A minibinder against a TACK-group nucleotidyl transferase domain

The target was a polymerase nucleotidyl transferase domain-containing protein from the TACK group of archaea, and the binder was an 88-residue miniprotein.

Target sequence: MEKEIVEAFLKVYGDNLVSIVLFGSYARGDQRKDSDIDLLIVLDKIEDRYEVFKKFFEVEKILDLTVYKELRQKGYNPYVSPIFLDVEKATKFRPLYIDIVFDAKILYDKNDVMKNTFERVRKRLEELGAVRKKKGRIYYVILTKVKPGEVIKYE

Starting design: MQLLLHRNENGEYELQLGEGARVEIKSEQLARAVLRHMKAFGGDELVTFETPEGENAYLIDFEDEDEARKLFAVFAGMVKKAERKRRQ

Computed backbone of the complex, before any changes:
């Protein structure tokens, strides 16, 4: 699954592809049969997000013949659900990172760009007293060292 | 200009561009596919809200109207193609 996903994105995005990060239920291993495969896709540049989006249809064609076919035979109905960011945005703090940084799985990473980014984010969140909680199937994060009304700097 | 995915007065999913163009989506599976692609395009710009009727609605607000029109055309084409296959 993971190797085939990486190969599909590499084939379509080529040298523009910087990182692929798996998050959500597939990264935790608690996916349901109808769960989406959540991915963060980091590209070196996004000059026209419409063209980036159109290229994703090419990835989907590859996945239909490989990953999705195999998983549907096992009773799963997954779809890749990507979020695209360029390196400039991805290496800064994103609200998304609060929810994912502790269990995200890096599948592809040029020059450790996202490994280093997530290390910085984890350190900062730990300084803010981040505690990961689970209630049923819902994961959330509490920042225990932050007072009400306090302005938080995540970087 | 807004690209809006919501339930219309007839209870069907509908993709709406601004106050003009609309396409009705007759299957929940297809509406979910449109939503995944809206998420792929919009990322954290996608807004989810609950209507007064208790239904979820999904919105991308575009500064560039040509971008909105292009995306609507892609989704409208995807819906029409999928619905032709289902009838066959």
């Amino acid at each position: 699954m993971e190797k085939e996903i990486v190969e599909a994105f590499l084939k379509v995005y080529g040298d523009n592809l910087v990182s692929i990060v798996l998050f959500g239920s597939y990264a935790r291993g608690d996916q349901r049969k109808d769960s989406d495969i959540d991915l963060l896709i980091v590209l070196d540049k996004i000059e026209d997000r419409y063209e980036v989006f159109k290229k994703f249809f090419e990835v989907e064609k590859i996945l239909d013949l490989t990953v999705y076919k195999e998983l549907r035979q096992k009773g799963y109905n997954p779809y890749v659900s990507p979020i695209f960011l360029d390196v400039e945005k991805a290496t800064k703090f994103r609200p998304l990172y609060i929810d994912i940084v502790f269990d995200a799985k890096i599948l592809y990473d040029k020059n450790d760009v996202m490994k280093n980014t997530f290390e910085r984010v984890r350190k900062r969140l730990e300084e803010l007293g981040a505690v990961r909680k689970k209630k049923g199937r819902i994961y959330y994060v509490i920042l225990t060292k932050v007072k009400p009304g306090e302005v938080i700097k995540y970087e | 200009m807004q690209l809006l995915l919501h339930r219309n007065e007839n209870g069907e999913y509908e993709l709406q561009l601004g106050e003009g163009a609309r396409v009705e989506i007759k299957s929940e599976q297809l509406a979910r596919a449109v939503l995944r692609h809206m998420k792929a395009f919009g990322g954290d710009e996608l807004v989810t809200f609950e209507t007064p009727e208790g239904e979820n609605a999904y919105l991308i607000d575009f500064e560039d109207e040509d971008e909105a029109r292009k995306l609507f055309a892609v989704f409208a084409g995807m819906v029409k193609k999928a619905e032709r296959k289902r009838r066959q």

The starting design rested two helices against the target. From the first, His37, Ala40 and Phe41 met a largely aromatic patch around target Tyr50, Phe53 and Phe57, while Arg36 lay against target Asp36 and Tyr79. The second added Lys70, Leu71, Val74, Phe75 and Met78 to the same patch. Binder Glu45 and Glu67 formed salt bridges with target Arg49, and binder Asp44 with target Arg94. All structures and outcomes here came from comparing computed models, not from measurement.

1. The first candidate changed binder Arg36, which leaned on target Asp36 and Tyr79, to Lys. It was predicted to bind much more weakly than the starting design, and no reliable pose emerged. Since lysine keeps the positive charge, arginine's reach or flat guanidinium group probably mattered.

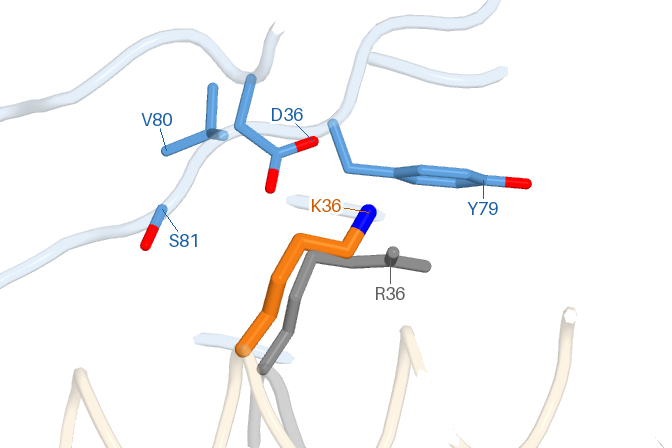
Binder Arg36 to Lys, with the old side chain gray, the new one orange, and target Asp36, Tyr79, Val80 and Ser81 blue. Throughout, dashed lines are the polar contacts of just the one model drawn; the text follows the consensus of the predictions, so the two can differ.

2. Binder Arg36 to Leu was combined with Phe41 to Tyr, at a ring that touched target Arg49, Tyr50 and Phe53. The pair was predicted to bind more weakly. Its placement was uncertain. Leucine seems a poor neighbour for target Asp36, but this candidate could not separate the edits.

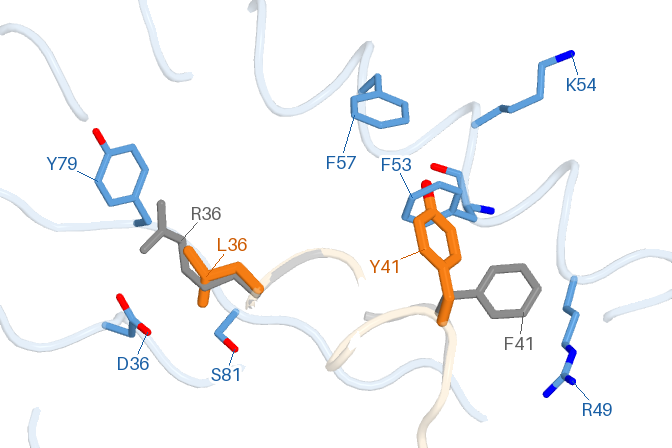
Binder Arg36 to Leu and Phe41 to Tyr, laid onto the earlier pose near target Asp36, Arg49, Phe53 and Tyr79.

3. In the binder's second helix, Glu67 to Ala removed a partner of target Arg49, and Phe75 to Trp enlarged a ring resting on target Phe53. Predicted binding was far weaker. The model found no convincing arrangement, perhaps because of the lost charge pair, crowding by the indole, or both.

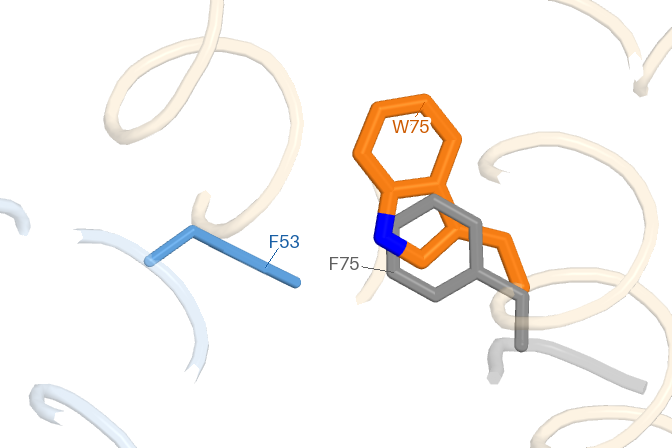
Binder Phe75 to Trp beside target Phe53.

4. Binder Arg36 to Ala trimmed the side chain next to target Asp36 and Tyr79, while Leu71 to Glu put a charge where leucine had met target Phe53. This candidate was predicted to bind about as tightly as the running best and was not kept. It sat differently, with Ala36 grazing target Ile83 and Leu96 and Glu71 forming a salt bridge to target Arg49. The result therefore did not show that the original pose could spare the arginine.

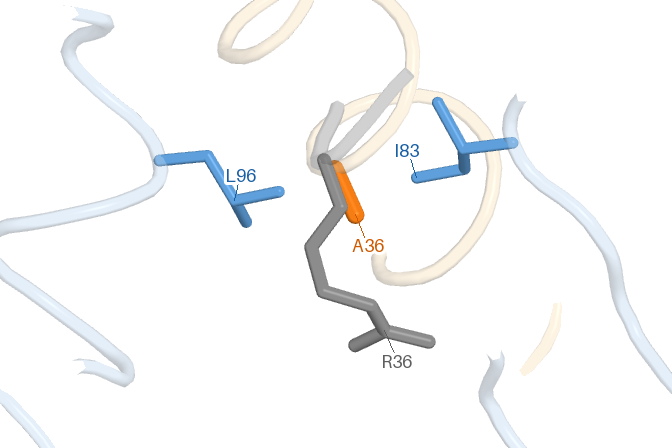
Binder Arg36 to Ala near target Ile83 and Leu96, with the old binder laid onto the new pose.

5. Binder Ala40, tucked against target Phe53 and Pro82, became Phe, and binder Phe75, also on Phe53, became Tyr. The result was predicted to bind far more weakly. No dependable pose was found. A ring may not fit in the space of alanine's methyl group, though the new hydroxyl could also have been costly.

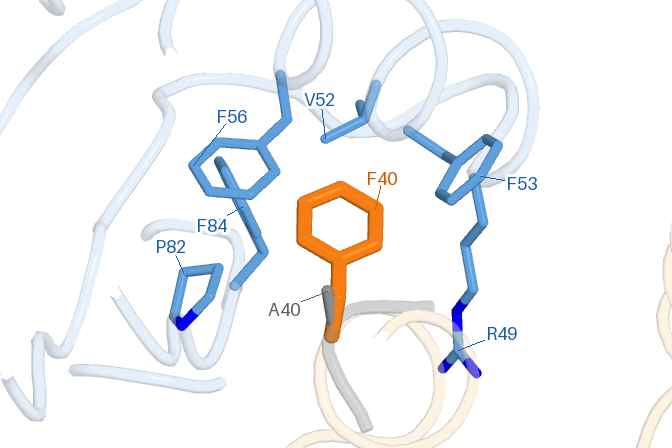
Binder Ala40 to Phe among target Phe53, Phe56, Pro82 and Phe84.

6. Binder Glu45 to Asp shortened an acid paired with target Arg49, and Met78 to Phe stiffened a side chain touching target Phe57. Together they were expected to weaken binding greatly. The binder could not be placed with confidence. Either a shorter reach to the arginine or an ill-fitting ring might have been responsible.

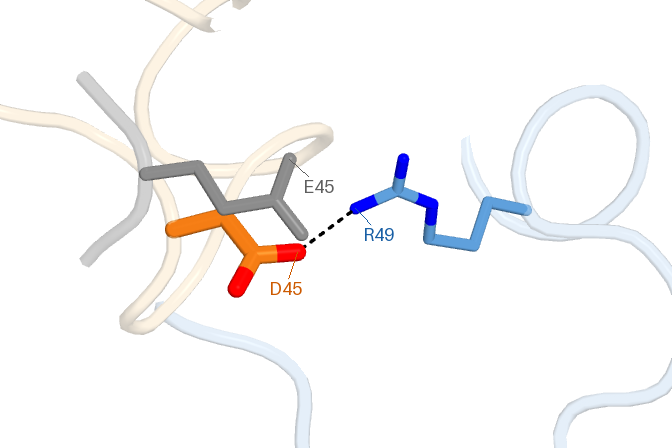
Binder Glu45 to Asp beside target Arg49.

7. This candidate joined binder Lys39 to Tyr with Ala40 to Ile. The lysine had only brushed target Pro82, whereas the alanine sat against both Pro82 and Phe53. Much weaker binding was predicted. With the pose unresolved, crowding by the two bulky residues remained only a plausible explanation.

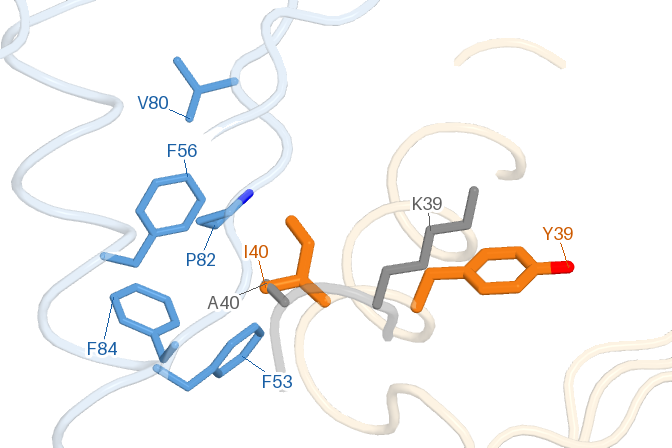
Binder Lys39 to Tyr and Ala40 to Ile near target Phe53, Phe56, Val80 and Pro82.

8. Binder Glu45, the loop residue bridging to target Arg49, was changed alone to Leu. The candidate was predicted to bind more weakly and had no well-defined pose. Leucine cannot pair with arginine, which suggested that the salt bridge helped to hold the binder.

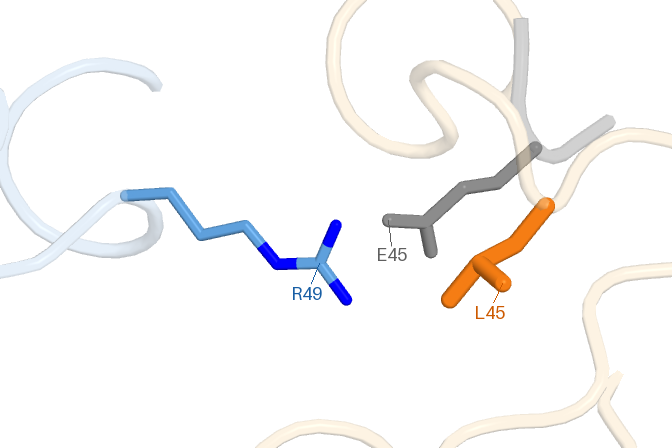
Binder Glu45 to Leu, laid onto the earlier pose beside target Arg49.

9. Binder His37 to Leu replaced a ring that lay against target Phe53 and Phe57 and hydrogen-bonded to target Glu60. Binding was computed to be weaker. The new contacts were uncertain, but histidine probably suited this border between aromatic and acidic residues because it offered both a flat face and polar nitrogens.

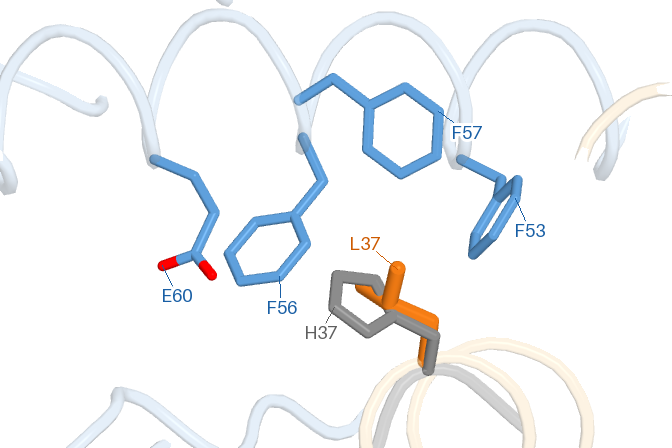
Binder His37 to Leu among target Phe53, Phe56, Phe57 and Glu60.

10. Binder Arg36 to Trp set a large aromatic group at the position facing target Asp36 and Tyr79. It was predicted to bind much more weakly, with no trustworthy placement. A broad, flat side chain without the charge was apparently no substitute for arginine.

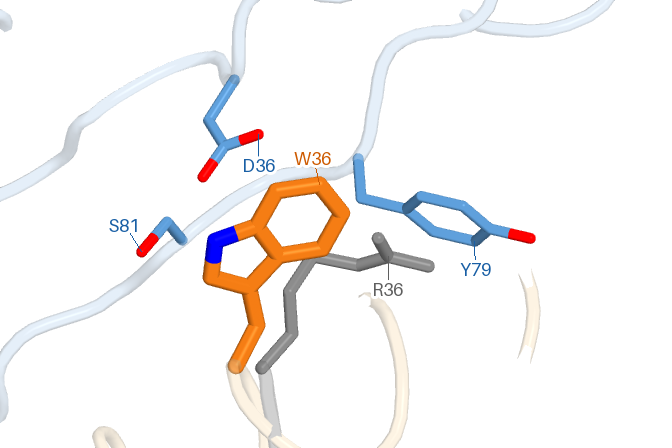
Binder Arg36 to Trp near target Asp36, Tyr79 and Ser81.

11. Binder Phe41 to Tyr was now made alone, at the ring contacting target Arg49, Tyr50 and Phe53. This candidate was predicted to bind more tightly and became the running best. Tyrosine kept the same neighbours, so its contacts did not explain the gain, although a hydroxyl may suit this partly polar site. The result pointed to Leu36 as the liability in candidate 2.

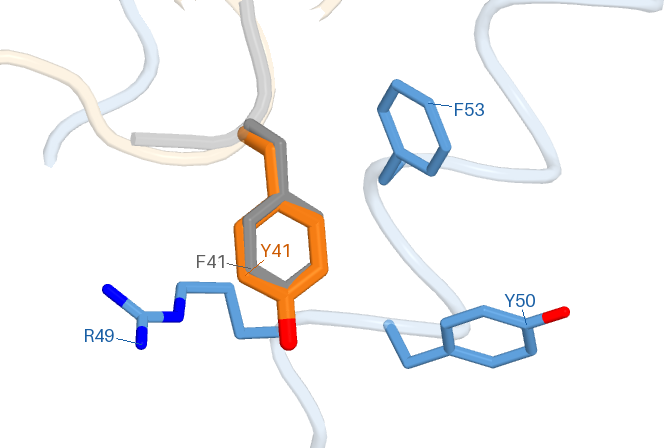
Binder Phe41 to Tyr against target Arg49, Tyr50 and Phe53.

12. With Tyr41 carried forward, binder Gln29 to Ile was paired with Arg36 to Met. The glutamine had skimmed target Tyr79, while the arginine now touched target Tyr79 and Ser81 and formed a salt bridge with target Asp36. Predicted binding fell sharply. No clear pose remained, plausibly because methionine cannot make that bridge, though Ile29 may have contributed.

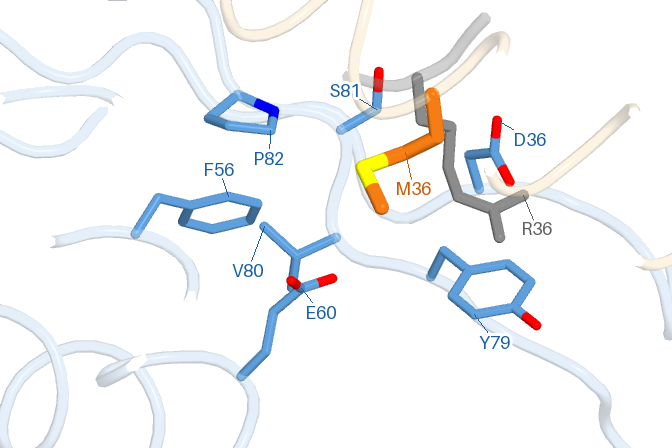
Binder Arg36 to Met near target Asp36, Tyr79, Ser81 and Pro82.

13. Binder Lys39, in only marginal contact with target Ser81 and Pro82, was changed to Leu. The candidate was predicted to bind far more weakly. It adopted another pose, in which Leu39 lay against target Pro95 and Leu96 and shared a backbone hydrogen bond with the latter. The lysine's sparse contacts did not explain so large a loss, though its charge may have helped to orient the binder.

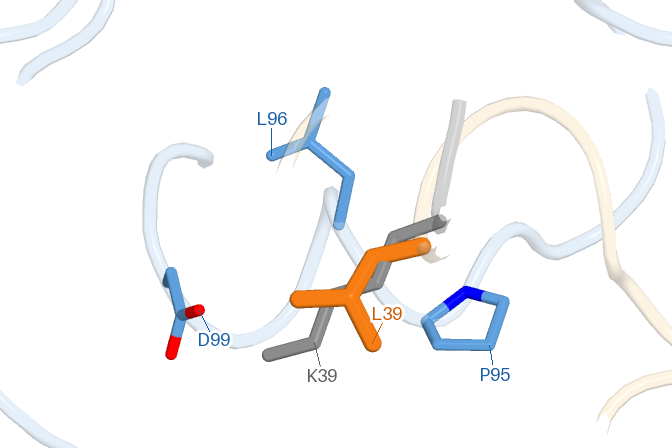
Binder Lys39 to Leu near target Pro95, Leu96 and Asp99, with the old binder laid onto the new pose.

14. Binder Phe62 to Trp enlarged a strand residue that scarcely reached target Arg49. The model predicted weaker binding. The pose changed, and the tryptophan made no consistent contact with the target, so the effect may have been indirect, through the binder's own packing.

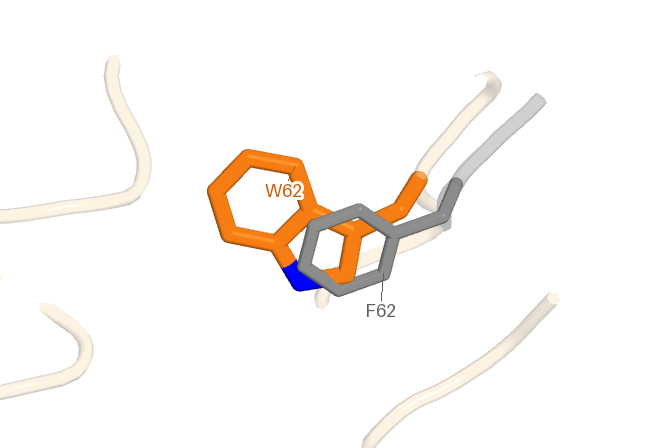
Binder Phe62 to Trp, with the old binder laid onto the new pose and no target residue near enough to draw.

15. Binder Lys39 to Tyr and Ala40 to Ile returned, now alongside Tyr41. The lysine had lightly touched target Ser81 and Pro82, and the alanine had rested on Pro82. The pair was again predicted to bind much more weakly. Ile40 reached target Phe53, Phe56 and Pro82, but Tyr39 found no steady partner. Binder Arg32 lost its hydrogen bond to the backbone of target Asp34 and its salt bridge to target Asp36, and binder Arg36 no longer packed against Asp36. The added bulk seemingly displaced the helix from this acidic loop.

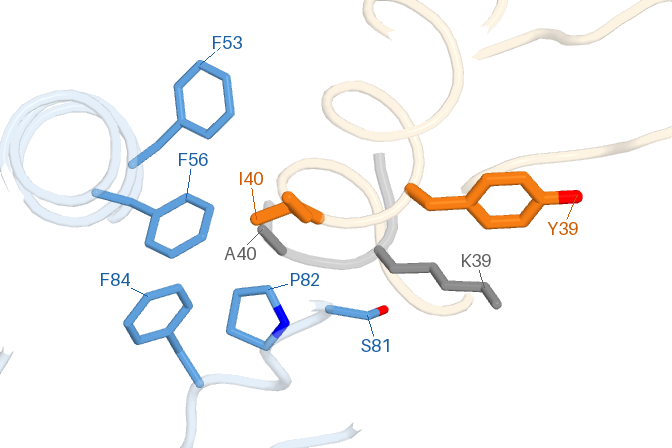
Binder Lys39 to Tyr and Ala40 to Ile near target Phe53, Phe56, Ser81 and Pro82.

16. Binder Phe75 to Leu put a smaller, aliphatic side chain where a ring had pressed on target Phe53. Predicted to bind more tightly, this candidate became the running best. Leucine only grazed Phe53, so the benefit may have come from giving neighbouring residues room to settle. That would fit the losses with Trp and Tyr here, although neither was tried alone.

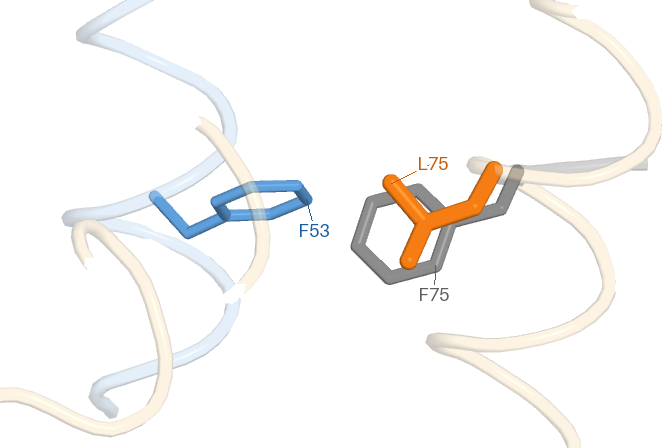
Binder Phe75 to Leu beside target Phe53.

17. In the design carrying Tyr41 and Leu75, binder Arg36 to Tyr replaced the side chain bridging to target Asp36 and touching target Tyr79 and Ser81. It was predicted to bind far more weakly. The binder shifted, bringing Tyr36 against target Phe23 and Leu96, which again suggested that arginine anchored the original pose.

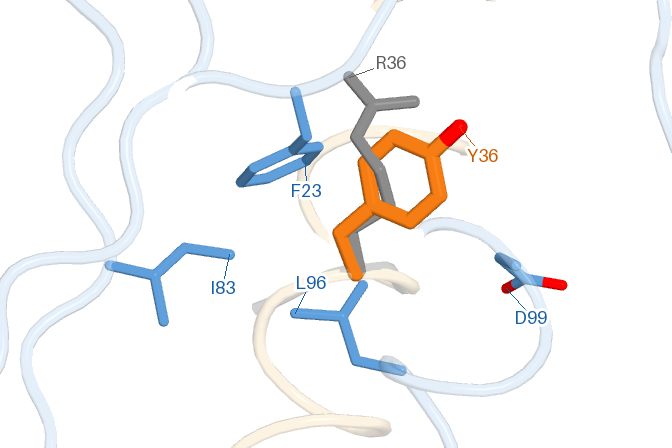
Binder Arg36 to Tyr near target Phe23, Ile83 and Leu96, with the old binder laid onto the new pose.

18. Binder Gly42 to Met added a side chain at the fringe of target Arg49, while Glu67 to Arg reversed a charge paired with that same residue. The candidate was predicted to bind more tightly, and both edits were kept. Met42 lay against Arg49 and hydrogen-bonded to it through the backbone, while Arg67 formed a salt bridge with target Asp48. Elsewhere in the binder, Tyr41 gained a backbone hydrogen bond to target Arg49, Asp44 met target Leu96 and Glu45 bridged to target Arg94, though Ala40 lost a backbone hydrogen bond to target Pro82. Closer enclosure of Arg49 and the new charge pairs probably helped, but neither edit could be credited alone.

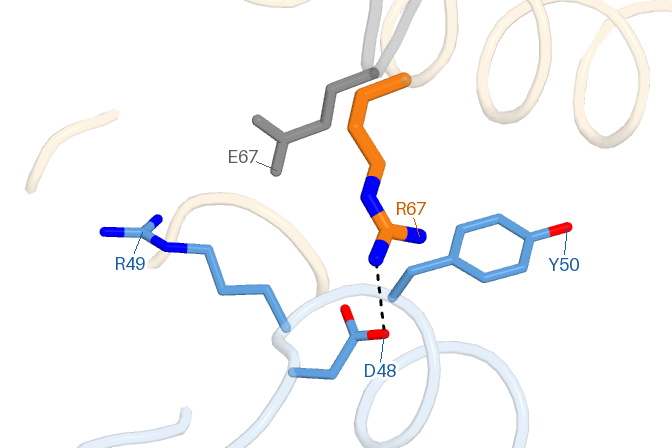
Binder Glu67 to Arg near target Asp48, Arg49 and Tyr50.

Candidate 18 was the best overall, carrying Phe41 to Tyr, Gly42 to Met, Glu67 to Arg and Phe75 to Leu. It was predicted to bind much more tightly than the starting design, and its interface was modelled with confidence.

Final design: MQLLLHRNENGEYELQLGEGARVEIKSEQLARAVLRHMKAYMGDELVTFETPEGENAYLIDFEDEDRARKLFAVLAGMVKKAERKRRQ

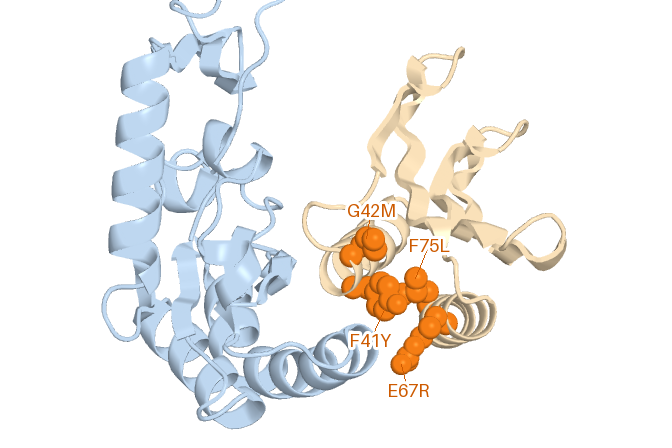
The final complex, with the target pale blue, the binder pale orange and the side chains that differ from the start as orange spheres.

The predictions favored a binder that covered target Tyr50, Phe53 and Phe57 without excess bulk. Binder His37, Tyr41, Lys70, Leu71 and Val74 supplied that cover, with the histidine also bonding to target Glu60, a small Ala40 on target Pro82, and leucine preferred to phenylalanine at binder position 75. Around this patch they favored complementary charges: binder Arg32 and Arg36 at the target's acidic loop, binder Asp44 and Glu45 toward target Arg94 and Arg49, and binder Arg67 at target Asp48 in combination with Met42 on target Arg49. They argued against replacing binder Arg36, even with lysine, against leucine at binder positions 37, 39 and 45, and against tryptophan at 62. Bulkier residues at binder positions 40, 75 and 78 also looked unfavorable, although that evidence came only from paired edits.